# Mutating a minibinder against a nucleotidyltransferase family protein

The target was a nucleotidyltransferase family protein from Paenibacillus alginolyticus.

Target sequence: MIMPKLIEAKSVKCSTIRSLNQSEISAIHDLYPLIVREFGPIEIILFGSKARGDHTEYSDVDLLIFTSAKDNWTNLSKLSSITFDVNIKYGTGLSCKIANVSQWEDPDYFTLPFPKNVREAAINIVL

Starting binder sequence: DKEIEEYMRYMVKKIEKALKKVKKLKNVDPKFLEKLEKTLKKAKKIYKKFKKYQDFLDEDGKFDFLQRFNRKIRKFLKIYRKVMKEQKKQ

Predicted complex (target, then binder):
Amino acid sequence: MIMPKLIEAKSVKCSTIRSLNQSEISAIHDLYPLIVREFGPIEIILFGSKARGDHTEYSDVDLLIFTSAKDNWTNLSKLSSITFDVNIKYGTGLSCKIANVSQWEDPDYFTLPFPKNVREAAINIVL
Amino acid sequence: DKEIEEYMRYMVKKIEKALKKVKKLKNVDPKFLEKLEKTLKKAKKIYKKFKKYQDFLDEDGKFDFLQRFNRKIRKFLKIYRKVMKEQKKQ
């Protein structure tokens, strides 16, 4: 899966991201293959406070899952179920959103506040 | 429609299982237990309402129920994280 050109995110190895603790790193490593099994190839983008560096101790780990899968309630439900299991296992607060690649390539969409805010501080997590 | 109902049922079961595990832990703050139980009760109420009224909902209504339900799931997890973090200090 190739991330849209309009999202220029620095690629960083997951274990080296300073805003993530060991439980969160382990949770992301377990999350990845489960999501790939469900949705096929993905890229995981860290955004929000942990990407910006202004997080608190109880901040969620905001993750954007770039995929060809549609951002619909069926797929959100599957993602939520997988994410819940990982969060319970590691005691973490992973918060995952689907980013449909075609939607994020749409000029009418990527200029909206949310995609703009993601682009300003996004980190492409490499495992 | 059946997929959303089954998702909610499945998640309620996961929360119930997680709450049972919390109840077996030593020295859990009773306020956190109360909040977890209250949040489970609210999630179950949303699930039961969806189950009862889903045939009368359009897609926007179904989405609204799912969002409200997922907010309770996220609240449960937030409290659960605090409990587990305090347990690591023991």
């Amino acid at each position: 899966m190739i991330m849209p050109k309009l999202i220029e995110a620095k690629s960083v190895k997951c274990s080296t991201i300073r805003s993530l603790n060991q439980s969160e790193i382990s949770a992301i490593h377990d999350l990845y293959p489960l999501i790939v099994r469900e949705f096929g190839p993905i890229e995981i983008i860290l955004f929000g406070s942990k990407a910006r560096g202004d997080h608190t101790e109880y901040s969620d780990v905001d993750l954007l899952i770039f995929t060809s899968a549609k951002d619909n309630w069926t797929n959100l439900s599957k993602l939520s179920s997988i994410t819940f299991d990982v969060n319970i296992k590691y005691g973490t607060g992973l918060s995952c959103k689907i980013a449909n690649v075609s939607q994020w390539e749409d000029p009418d969409y990527f200029t909206l506040p949310f995609p703009k805010n993601v682009r300003e501080a996004a980190i492409n997590i490499v495992l | 429609d059946k997929e959303i109902e089954e998702y909610m049922r499945y998640m309620v079961k996961k929360i119930e299982k997680a709450l049972k595990k919390v109840k077996k832990l030593k020295n859990v703050d009773p306020k956190f237990l109360e909040k977890l139980e209250k949040t489970l009760k609210k999630a179950k109420k949303i699930y039961k309402k969806f189950k009862k009224y889903q045939d009368f909902l359009d897609e926007d209504g179904k989405f609204d129920f799912l969002q409200r339900f997922n907010r309770k799931i996220r609240k449960f997890l937030k409290i659960y994280r605090k409990v587990m973090k305090e347990q690591k200090k023991q």

All structures and outcomes here were computed, not measured, with each design judged at its predicted interface.

## Y to A at position 80

Mutating Y to A at position 80, in binder helix 3, was predicted to be very harmful. Y80 had rested against target I88, which alanine hardly reached, and binder K85 lost its packing with target Y58. The small side chain probably left too much nonpolar surface uncovered.

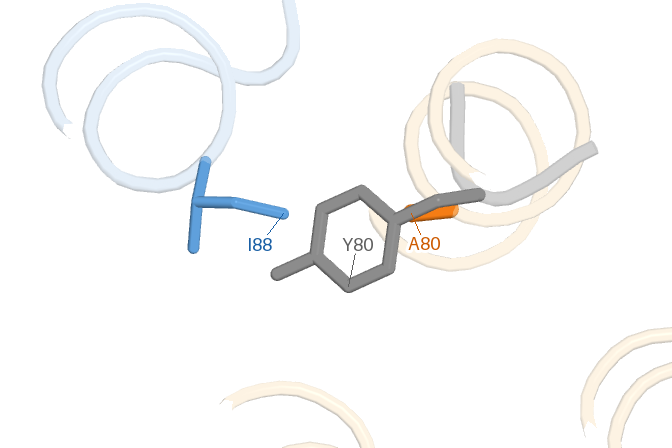
Y to A at position 80, with the old side chain gray, the new one orange and target I88 blue. In every panel, a dashed line is a polar contact in that particular model; the text counts only contacts that most of the models share.

## R to M at position 81

In the starting design, R to M at position 81 was predicted to be harmless. Arginine had formed a salt bridge with target D60 and hydrogen bonds to the backbone of target Y58 and S59, whereas methionine lay against target Y58 and T92. Binder K78 took over the D60 bridge, while binder K85 lost one to target E57. Gains and losses apparently cancelled, and the mutation was not kept.

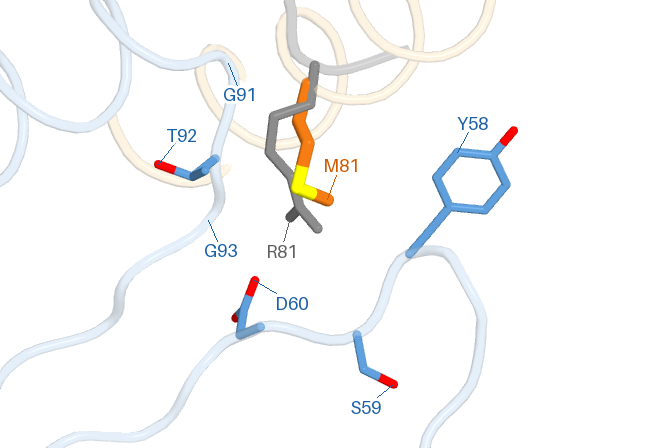
R to M at position 81, near target Y58, D60 and T92.

## L to F at position 77

Substantial harm was predicted for L to F at position 77, in helix 3. Leucine had nestled against target F84, N87 and I88, but phenylalanine could not be placed reliably. Its rigid ring may have been too bulky, though the uncertain structure could not establish that.

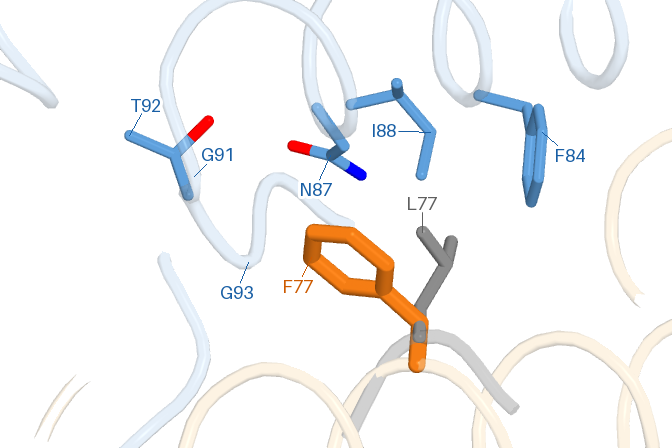
L to F at position 77, near target F84, N87 and I88.

## D to S at position 58

D to S at position 58, in a binder loop, was predicted to be harmless. Neither residue consistently touched the target. A new hydrogen bond from binder K88 to target S23 brought no evident benefit, and the starting design remained the running best.

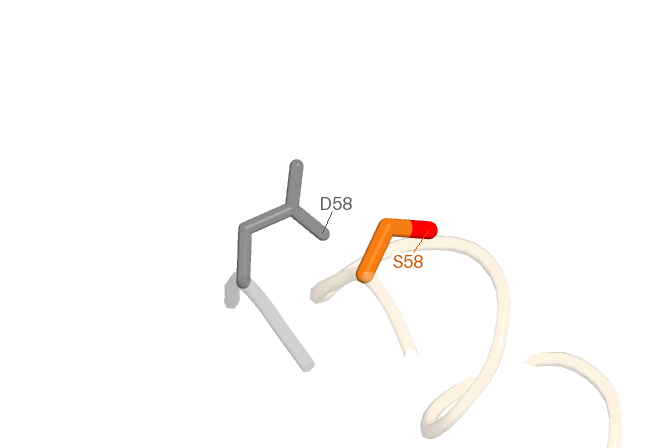
D to S at position 58, with no target residue close enough to draw.

## Y to H at position 80

Changing Y to H at position 80 was predicted to be helpful. Histidine preserved the packing against target I88. Elsewhere, binder A18 reached target I88, binder F76 met target F84, and binder Y7 gained a hydrogen bond to target S80. A smaller ring may have let the helices settle closer while retaining the contact that alanine had nearly lost. This design became the running best.

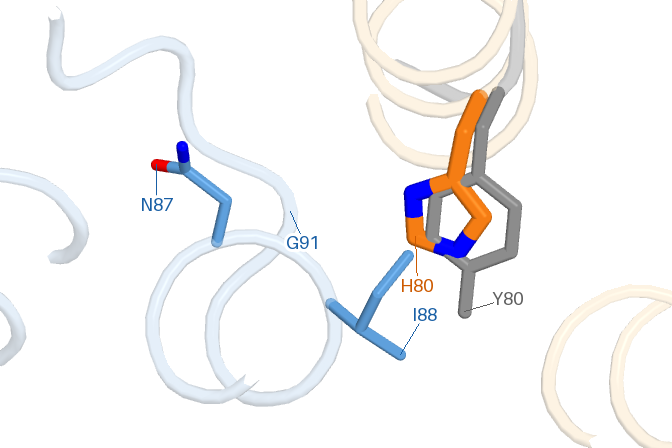
Y to H at position 80, near target N87, I88 and G91.

## R to M at position 81, alongside H80

On this background, R to M at position 81 was predicted to be helpful. Methionine gave up arginine's bonds to target D60 and the Y58 backbone, and packed against target Y58, G91 and T92. Binder K78 supplied both polar interactions, suggesting a useful division of labor. The mutation was carried forward. Its earlier neutral outcome beside binder Y80 showed how an effect can depend on a neighbor.

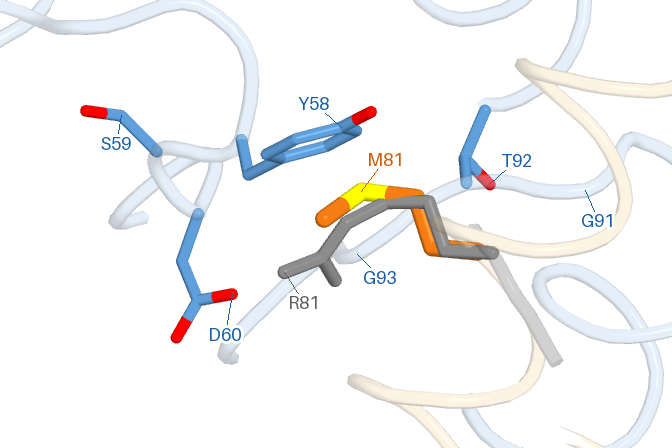
R to M at position 81, with target Y58, D60, G91 and T92.

## I to V at position 4, K to L at 82, M to V at 84, K to Y at 89

Together, these mutations were predicted to be harmful. Binder L82 and V84 maintained contact with target Y58 and G91, respectively. However, the shorter V4 lost target W73, and Y89 could not replace lysine's salt bridge to target E57. Either loss might have mattered, but neither was tested alone.

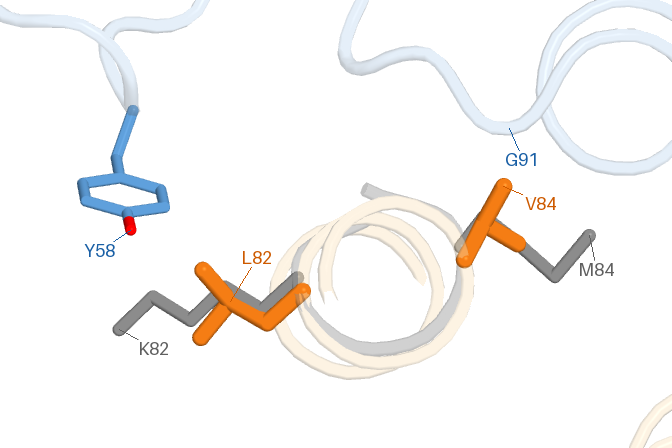
M to V at position 84 and K to L at 82, near target Y58 and G91.

## E to Y at position 3, I to V at 4, M to W at 81, K to L at 85

The prediction for this combination was harmful. Binder position 3 shifted from target W73 to target T74 and K78, while V4 kept its contact with W73. Binder W81 spread across the target loops containing Y58 and T92, and L85 lost lysine's hydrogen bond to the target E57 backbone. Covering charged target D60 with tryptophan may have been costly, although no single mutation could be blamed.

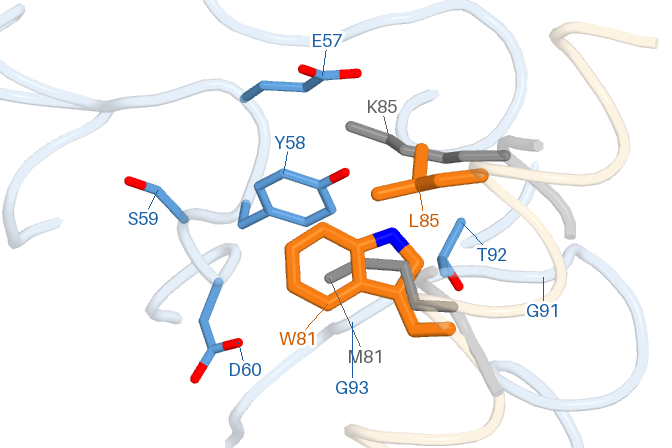
M to W at position 81 and K to L at 85, near target E57, Y58, D60 and T92.

## L to H at position 77

L to H at position 77 was predicted to be harmful. Histidine retained leucine's contacts with target F84 and I88 and added N87. Yet binder F76 lost target F84, and binder K78 lost its bonds to target Y58 and D60. Taken with the phenylalanine design, this suggested that rings fitted here less well than leucine's branched, nonpolar chain.

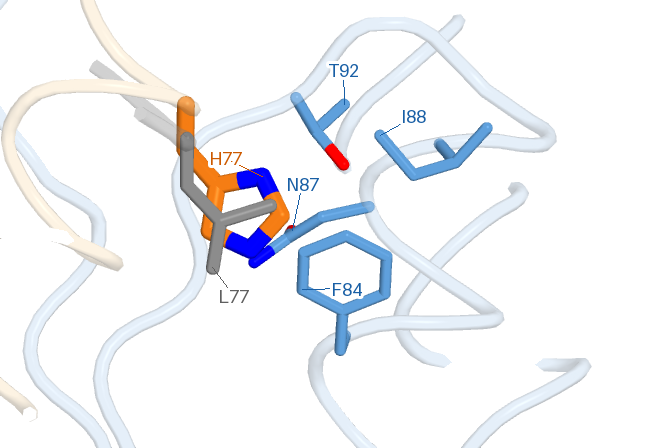
L to H at position 77, beside target F84, N87 and I88.

## K to R at position 14, F to L at 76, M to Y at 81, K to M at 82

This set was predicted to have a harmful effect. Binder R14 and M82 kept their predecessors' contacts, but L76 lost phenylalanine's contact with target F84. Binder Y81 still touched target Y58 and T92, exchanging G91 for G93. Lost aromatic packing or extra bulk against the loops could have contributed.

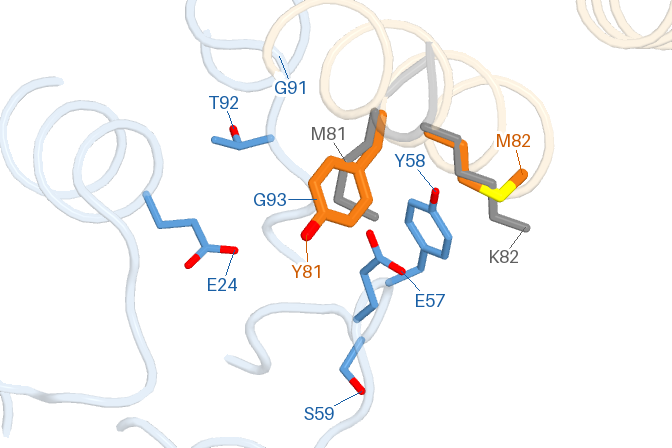
M to Y at position 81 and K to M at 82, near target Y58, T92 and G93.

## K to A at position 14

Trimming K to A at position 14, in helix 1, was predicted to be harmful. Alanine still touched target F84, but the salt bridge to target D85 disappeared, as did binder Y7's hydrogen bond to target S80 and binder L77's contact with target I88. Binder Y10 formed a hydrogen bond to D85, apparently an insufficient substitute for a positive charge.

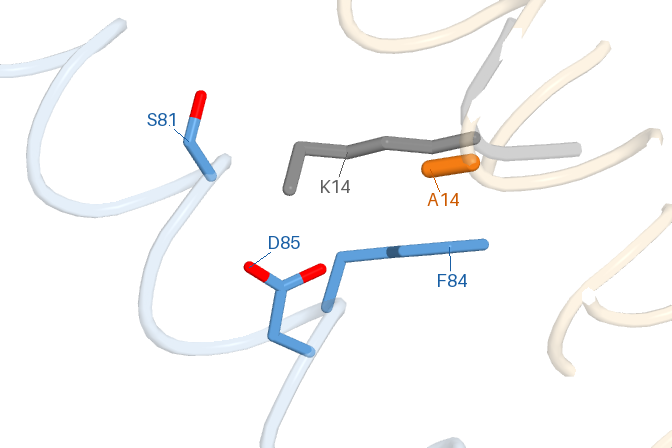
K to A at position 14, near target S81, F84 and D85.

## I to R at position 4, F to Q at 76, K to R at 82, E to I at 86

These mutations were jointly predicted to be very harmful. Binder R4 and R82 stayed against target W73 and Y58, respectively, while polar Q76 lost target F84. Binder I86 removed a possible repulsion with target E57 but also a hydrogen bond to Y58, and binder K78 lost its bond to the Y58 backbone. Both designs replacing F76 had fared worse, hinting at its value without isolating it.

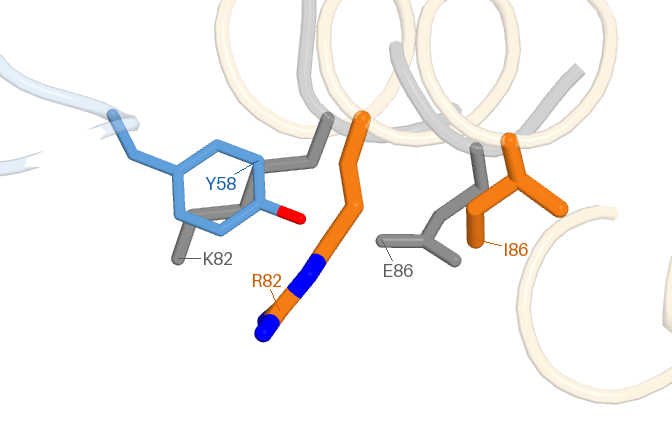
K to R at position 82 and E to I at 86, near target Y58.

## K to L at position 62

The prediction for K to L at position 62, in helix 3, was harmless. Neither side chain made lasting contact with the target, which probably explained the indifference. The running best kept lysine.

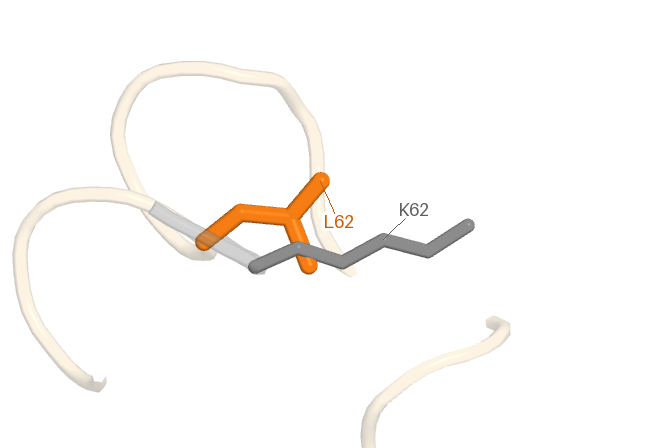
K to L at position 62, with no target residue near enough to show.

## Y to F at position 7

Y to F at position 7, in helix 1, was predicted to be harmless. The ring still lay against target S77 and S80, although the hydrogen bond to S80 was gone. Packing therefore seemed more important than the hydroxyl. Tyrosine was retained.

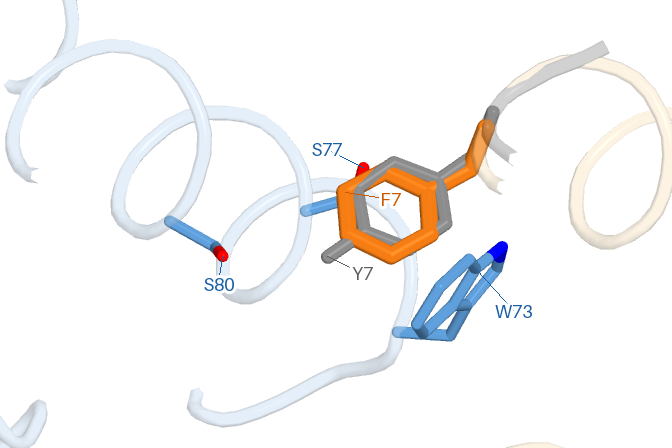
Y to F at position 7, near target W73, S77 and S80.

## E to F at position 59, L to H at 66, N to L at 70, R to E at 74

Combined, these helix 3 mutations were predicted to be helpful. None of the old residues had steadily engaged the target. Now binder F59 and H66 packed against target W73, joined by binder K62 and F63, and H66 hydrogen-bonded to target S77. Binder L70 only grazed target S80, and E74 made no regular contact. Surrounding tryptophan's broad ring plausibly explained the gain, but individual contributions were not separated. All four entered the running best.

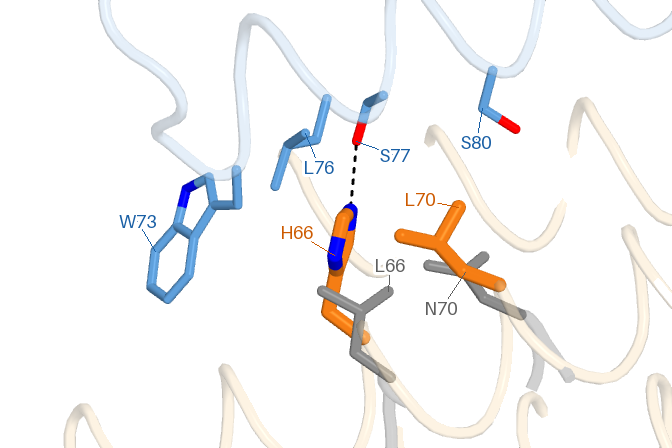
L to H at position 66 and N to L at 70, near target W73, S77 and S80.

## A to M at position 18

A to M at position 18, in helix 1, was predicted to be very harmful. Alanine had fitted against target I88, whereas methionine's placement was uncertain. Crowding was a possible cause, but no reliable contacts confirmed it.

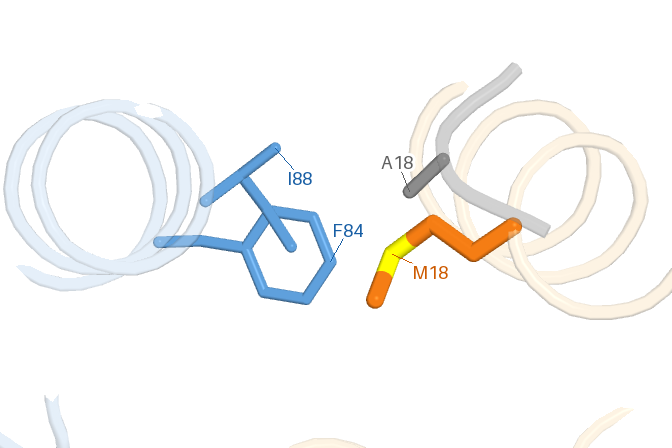
A to M at position 18, near target F84 and I88.

## What the target wants from a binder

The best design carried F59, H66, L70, E74, H80 and M81, and its predicted interface was far better than the starting one.

Best sequence: DKEIEEYMRYMVKKIEKALKKVKKLKNVDPKFLEKLEKTLKKAKKIYKKFKKYQDFLDFDGKFDFHQRFLRKIEKFLKIHMKVMKEQKKQ

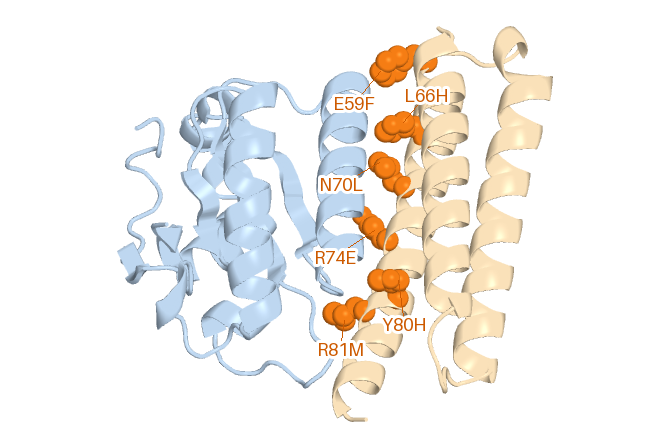
The final complex, with the target pale blue, the binder pale orange and side chains that differ from the start as orange spheres.

Around target F84 and I88, the predictions favored closely fitted packing: leucine at binder position 77, little bulk at 18, a compact ring at 80 and probably phenylalanine at 76. Binder M11 and I15 also covered F84 but were never varied. A positive charge at binder position 14 suited target D85.

At the target loops, the predictions favored flexible, nonpolar M81 once H80 was present, with binder K78 pairing with target D60. Near target W73 and S77, they accepted either tyrosine or phenylalanine at binder position 7 and favored the set containing F59 and H66.

The predictions argued against rings at 77, methionine at 18, and alanine at 14 or 80. Large aromatics at 81 also looked unpromising, though they were tried only alongside other mutations.